The binder covers one face of a helix on its target, a bacterial Pleckstrin homology domain-containing protein. This surface runs from a histidine and two arginines to a nonpolar patch of leucine and alanines, with charged loop residues at its edges.

Target sequence: MGALLADEVAERIRSVSRTALGESCRSVTYFTKDDFEQLYLRDDLEKDADLTGFIGHEWRGFRLTQAAYEGTELGKYKYTVRAFENGYLIRVTGDREGVFVTTDPRPLHDFETVADALREVFREDL

The starting design, an 83-residue minibinder, meets it with helices 2 and 3: HISDGRTIPETAALLREFLARLQARLERQLRQGRFRTQLEIVREVLEEIQEFLDAGKYNMTDLDIVEEQLIMARQILDNLARQ

All structures and binding outcomes here are computed, and none has been measured. Each design is built on the running best and compared with it. Replacements are always in the binder.

Binder V45 rests against target R60 and L64, while Q69 hydrogen-bonds to R60 and the H57 backbone and touches L64. What would you anticipate from V45A with Q69W?

Prediction: A large decline, with no reliable bound arrangement. Lost valine packing, or a bulky ring displacing glutamine's hydrogen bonds, could be responsible.

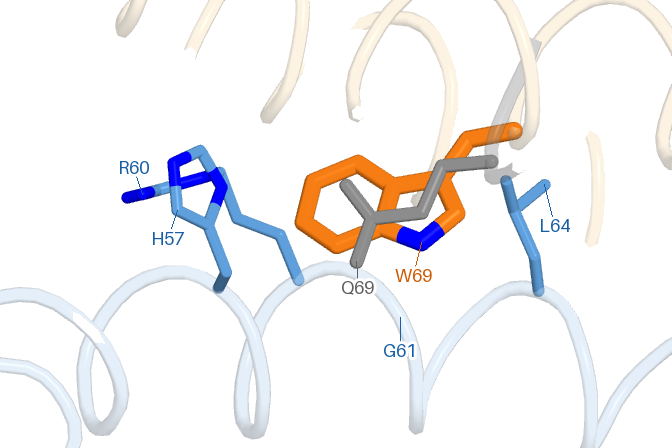
Q69W, with the old side chain gray, the new one orange, and target H57, R60, G61 and L64 blue. Each close-up shows one of several predicted models, with close polar atoms joined by dashes; a bond that most other predictions lack is treated as absent in the text.

Binder I41 lies against target R63 and A67, and I65 against H57. Gain, loss or no change from I41K with I65A?

Prediction: Gain, and this becomes the running best. K41 touches target Q66 and A67 and forms a salt bridge with E70, while A65 still meets H57. Binder Q69 shifts its H57 hydrogen bond off the backbone, and E48 loses its bridge to target K33. The new charge pair or extra room beside H57 may help.

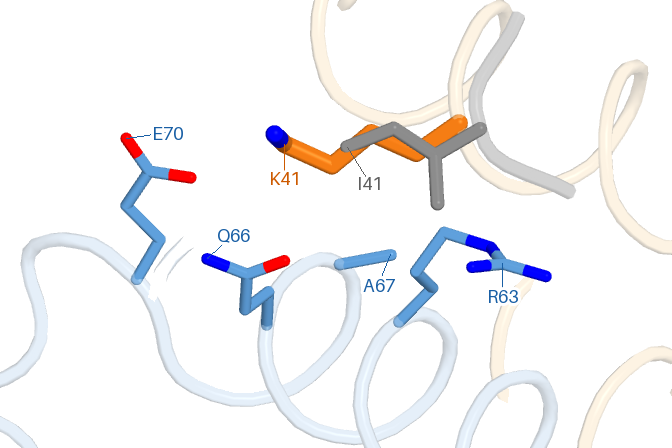
I41K beside target R63, Q66, A67 and E70.

Binder A65 touches target H57, and I76 touches L64 and A68. Does the A65Q, I76F design bind more tightly than the running best?

Prediction: No, far less tightly. Q65 keeps the H57 contact, but F76 sits on target A67, which binder K41 no longer touches. The ring may fit the nonpolar patch poorly, though glutamine could also contribute.

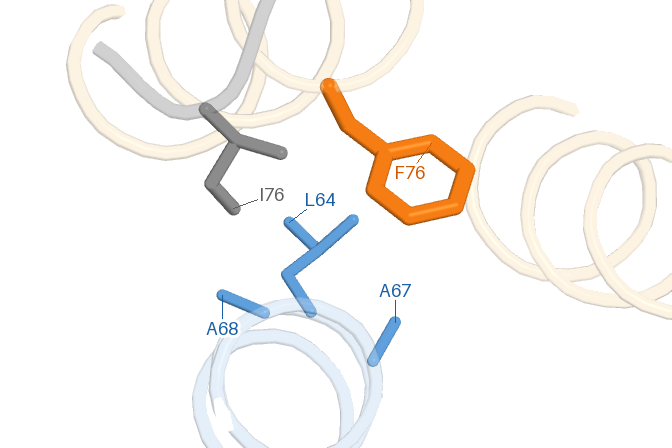
I76F beside target L64, A67 and A68.

Binder I49 leans on target R60, and M72 on L64. Should we prioritize I49L with M72P?

Prediction: No, binding falls sharply, and no convincing complex emerges. Proline lacks the backbone hydrogen that a helix needs, so it plausibly disrupts helix 3.

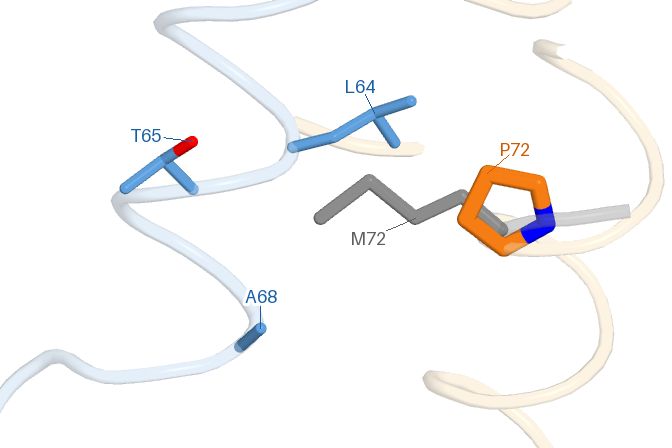
M72P beside target L64, T65 and A68.

Binder V45 contacts target R60 and L64, and A65 contacts H57. Does V45Y with A65Y strengthen binding?

Prediction: No, it gets much weaker, and the binder's placement is uncertain. Tyrosine is probably too bulky for one or both sites.

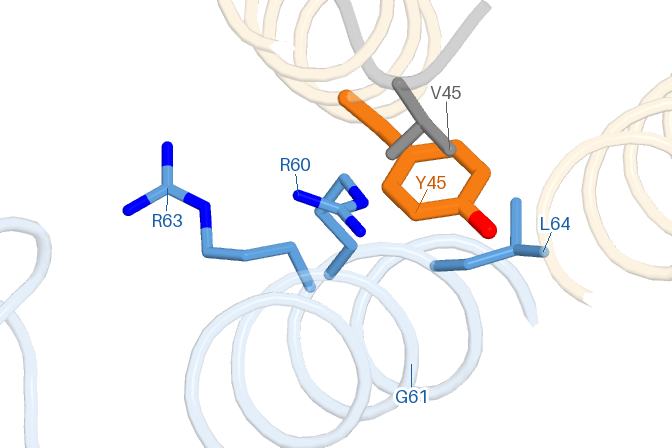
V45Y beside target R60, G61, R63 and L64.

Binder K41 touches target Q66 and A67 and pairs with E70, while M72 covers L64. Does K41E with M72G gain or lose affinity, and why?

Prediction: It loses affinity. E41 finds a salt bridge with target R63, but G72 makes no lasting contact. The new bridge apparently cannot offset the lost contacts and glycine's flexibility.

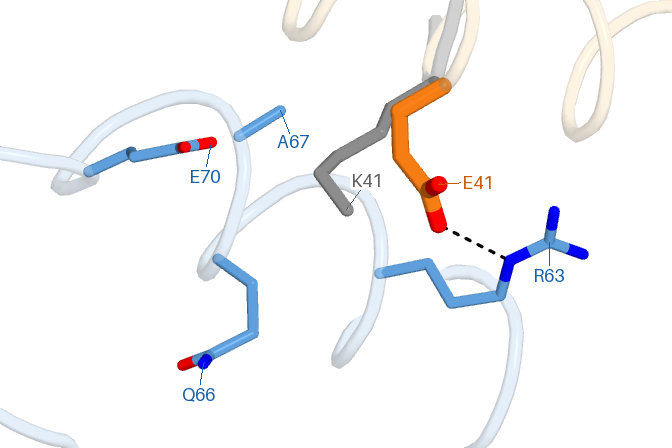
K41E beside target R63, Q66, A67 and E70.

Binder V42 grazes target L64 and A67, I49 meets R60, and I76 meets L64 and A68. What would you expect from V42W, I49E and I76M together?

Prediction: A steep decline, without a dependable docking position. Tryptophan may crowd the interface, and glutamate may sacrifice nonpolar packing along target R60.

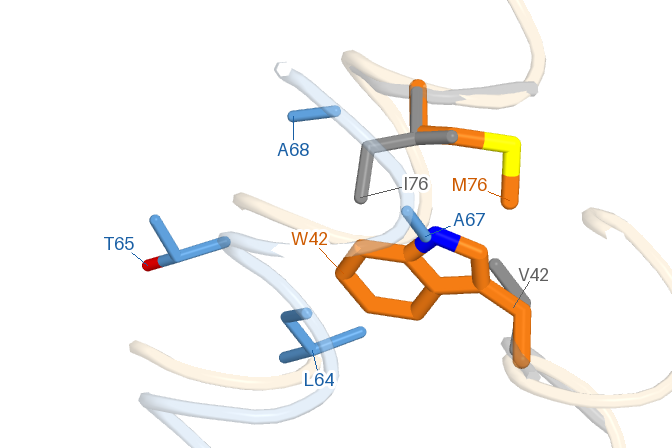
I76M and V42W laid onto the earlier design's pose, with target L64, T65, A67 and A68.

Binder E48 now forms a salt bridge with target R63, and A65 sits against H57. Gain, loss or no change from E48Y with A65V?

Prediction: Loss. Y48 lies against target K33, W59 and R60, and V65 stays on H57. Binder Q69 returns to the H57 backbone and stops packing against R60. The ring's contacts may not repay the missing charge pair.

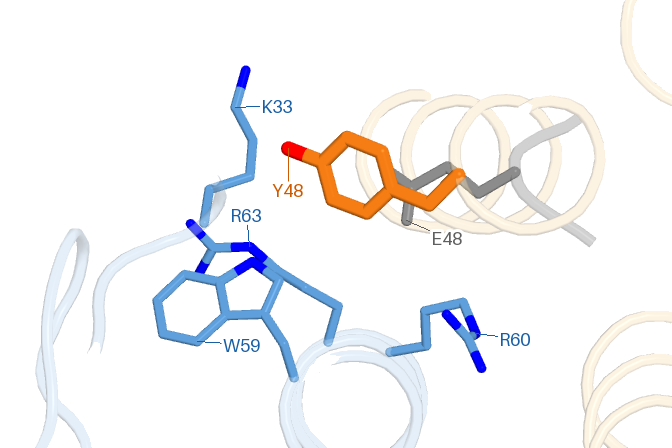
E48Y beside target K33, W59, R60 and R63.

Start again from binder E48 paired with target R63, and A65 against H57. Does the E48L, A65L design bind more tightly?

Prediction: No, less tightly. The leucines touch target R60 and H57 respectively, and binder E44 gains a hydrogen bond to W59. However, Q69 loses its bond to H57, and binder K41 approaches the likewise positive target R63. Trading attraction for repulsion is a plausible cost.

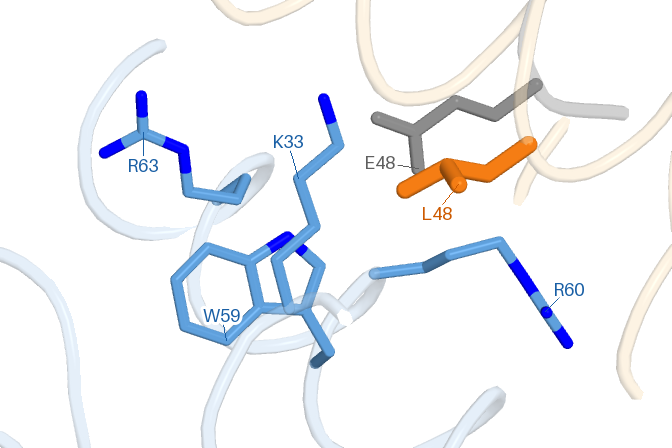
E48L beside target K33, W59, R60 and R63.

Binder K41 reaches target Q66, A67 and E70, D62 hydrogen-bonds to H57, and A73 brushes L64. Is a design with K41E, D62N and A73G worth prioritizing?

Prediction: No, binding drops steeply, leaving no trustworthy complex. Charge reversal, an altered partner for H57 and a helix loosened by glycine could each contribute.

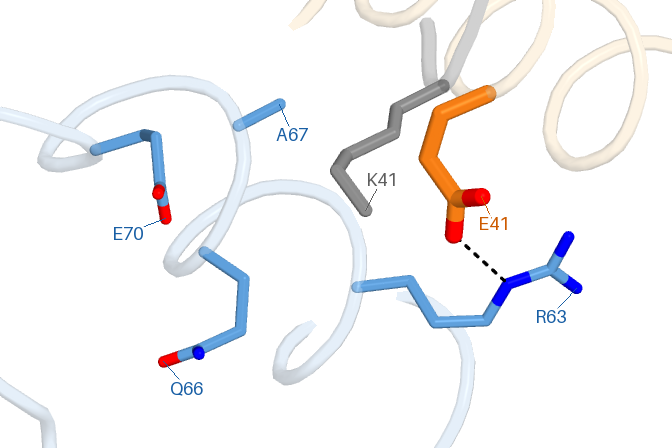
K41E near target R63, Q66, A67 and E70.

Binder T7 and M60 have no persistent target contact, while M72 touches target L64. Do T7S, M60E and M72F strengthen binding?

Prediction: Yes, and all three carry forward into the new running best. S7 and E60 still make no steady contact, whereas F72 spans target L64, T65 and A68. Broader coverage by the ring is the likeliest reason, although it is not tested alone.

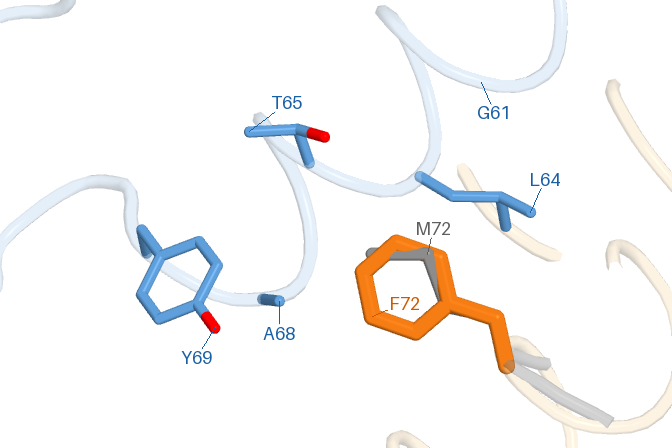
M72F beside target G61, L64, T65, A68 and Y69.

Binder I49 rests on target R60, while F52 and A65 touch H57. Do I49Y, F52D and A65M gain or lose affinity, and why?

Prediction: They lose affinity. Y49 hydrogen-bonds to target H57, D52 forms a salt bridge with R60, and M65 touches H57. Yet binder Q69 loses its hydrogen bonds to both target residues, suggesting that the newcomers displace a better arrangement.

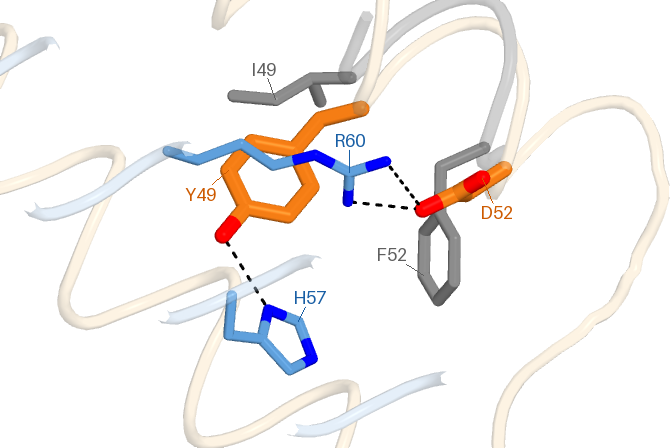
I49Y and F52D beside target H57 and R60.

Binder A55 has no regular target partner, and A65 meets target H57. What would you anticipate from A55E with A65V?

Prediction: Essentially no change, so the running best stays. E55 remains unengaged, V65 touches H57, and binder Q69 switches to that histidine's backbone. Valine seems small enough to fit.

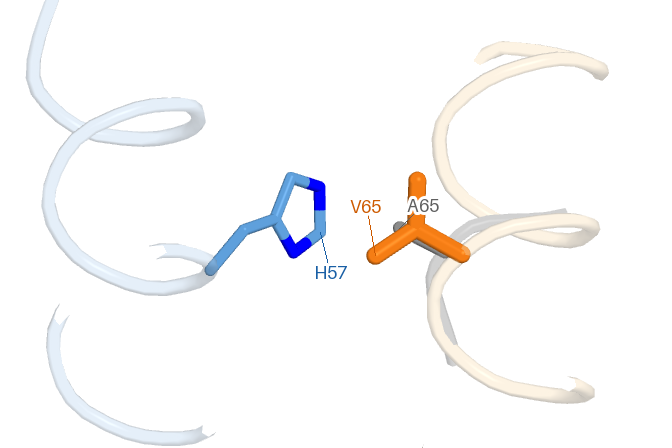
A65V beside target H57.

Binder Q38 skims target A67, V66 skims H57, and Q69 hydrogen-bonds to H57 and R60. Gain, loss or no change from Q38I, V66T and Q69Y?

Prediction: A large loss, with no settled binding position. As with tryptophan earlier, a ring at 69 probably cannot reproduce glutamine's bonds, though both come with other replacements.

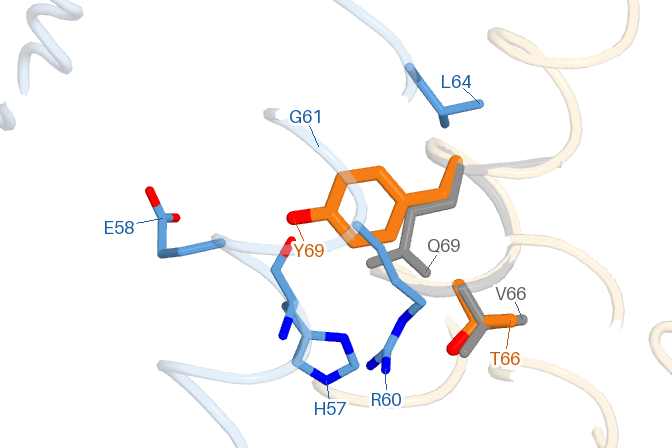
Q69Y and V66T laid onto the earlier design's pose, with target H57, E58, R60, G61 and L64.

Binder F52 touches target H57, F72 covers L64, T65 and A68, and A73 just reaches L64. Does the F52M, F72M, A73L design bind more tightly?

Prediction: No, far less tightly, and no credible complex forms. Earlier designs dock with M72, so losing the ring at 52 or crowding position 73 likely adds to the damage.

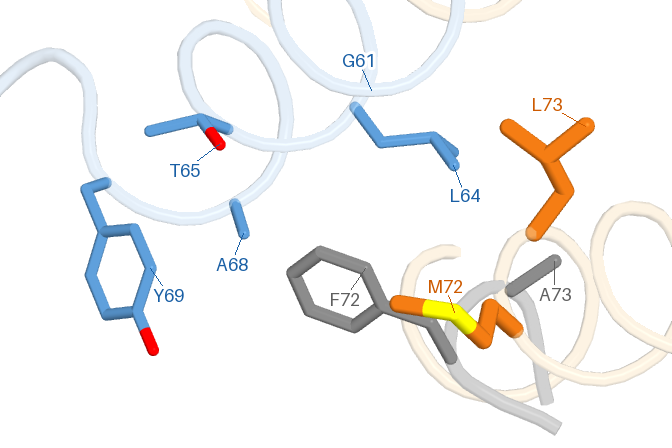
F72M and A73L beside target L64, T65 and A68.

Binder P9, in helix 1, makes no sustained target contact, and A65 touches target H57. Should we prioritize P9E with A65V?

Prediction: No particular reason, as binding is about the same and the running best stands. E9 finds no partner, and V65 keeps the H57 contact. Binder E44 gains a salt bridge with target R63 while Q69 loses its H57 bond, perhaps an even trade.

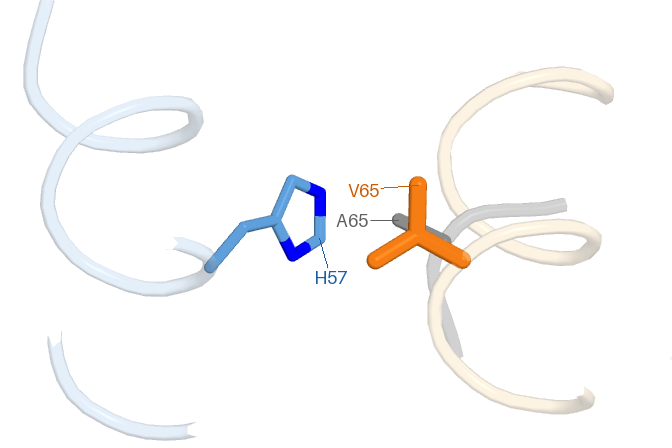
A65V next to target H57.

In the running best, binder K41 touches target Q66 and A67, E48 pairs with K33, and D62 hydrogen-bonds to H57. Do K41N, E48Q and D62F strengthen binding?

Prediction: No, it weakens greatly, and the binder cannot be placed reliably. Glutamine cannot form a salt bridge, nor phenylalanine supply aspartate's hydrogen bond, which may explain the fall.

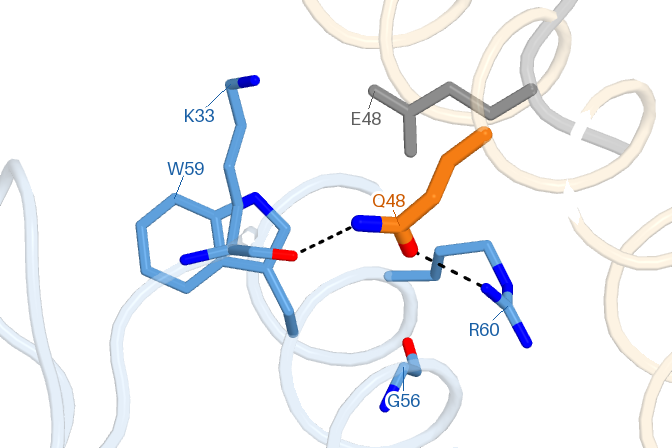
E48Q beside target K33, G56, W59 and R60.

The best design overall carries T7S, I41K, M60E, I65A and M72F. Its interface is modelled with confidence, and it is predicted to bind far better than the start.

Final sequence: HISDGRSIPETAALLREFLARLQARLERQLRQGRFRTQLEKVREVLEEIQEFLDAGKYNETDLDAVEEQLIFARQILDNLARQ

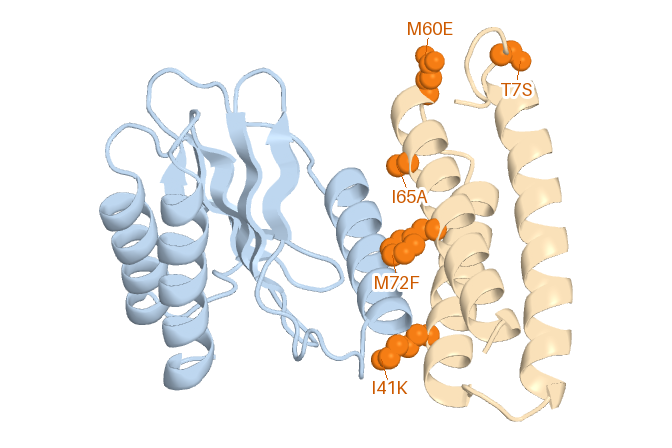
The final complex, with the target pale blue, the binder pale orange, and side chains that differ from the start as orange spheres.

What, then, does this target want? Around target H57 and R60, the predictions favor hydrogen bonds from binder D62 and Q69, supported by nonpolar V45, I49 and F52. Binder position 65 suits a small side chain, with valine doing about as well as alanine.

Over target L64 through A68, they favor phenylalanine at binder position 72 and isoleucine at 76. At the edges, they favor lysine at 41, lying along target Q66 and A67 even though its E70 bridge does not persist, and glutamate at 48, within reach of target K33 or R63.

Because the replacements come in groups, these preferences remain inferences. With that caution, the predictions argue against proline or glycine in helix 3, large rings at binder positions 42, 45, 65 and 69, and new contacts bought at the expense of Q69's hydrogen bonds to both H57 and R60.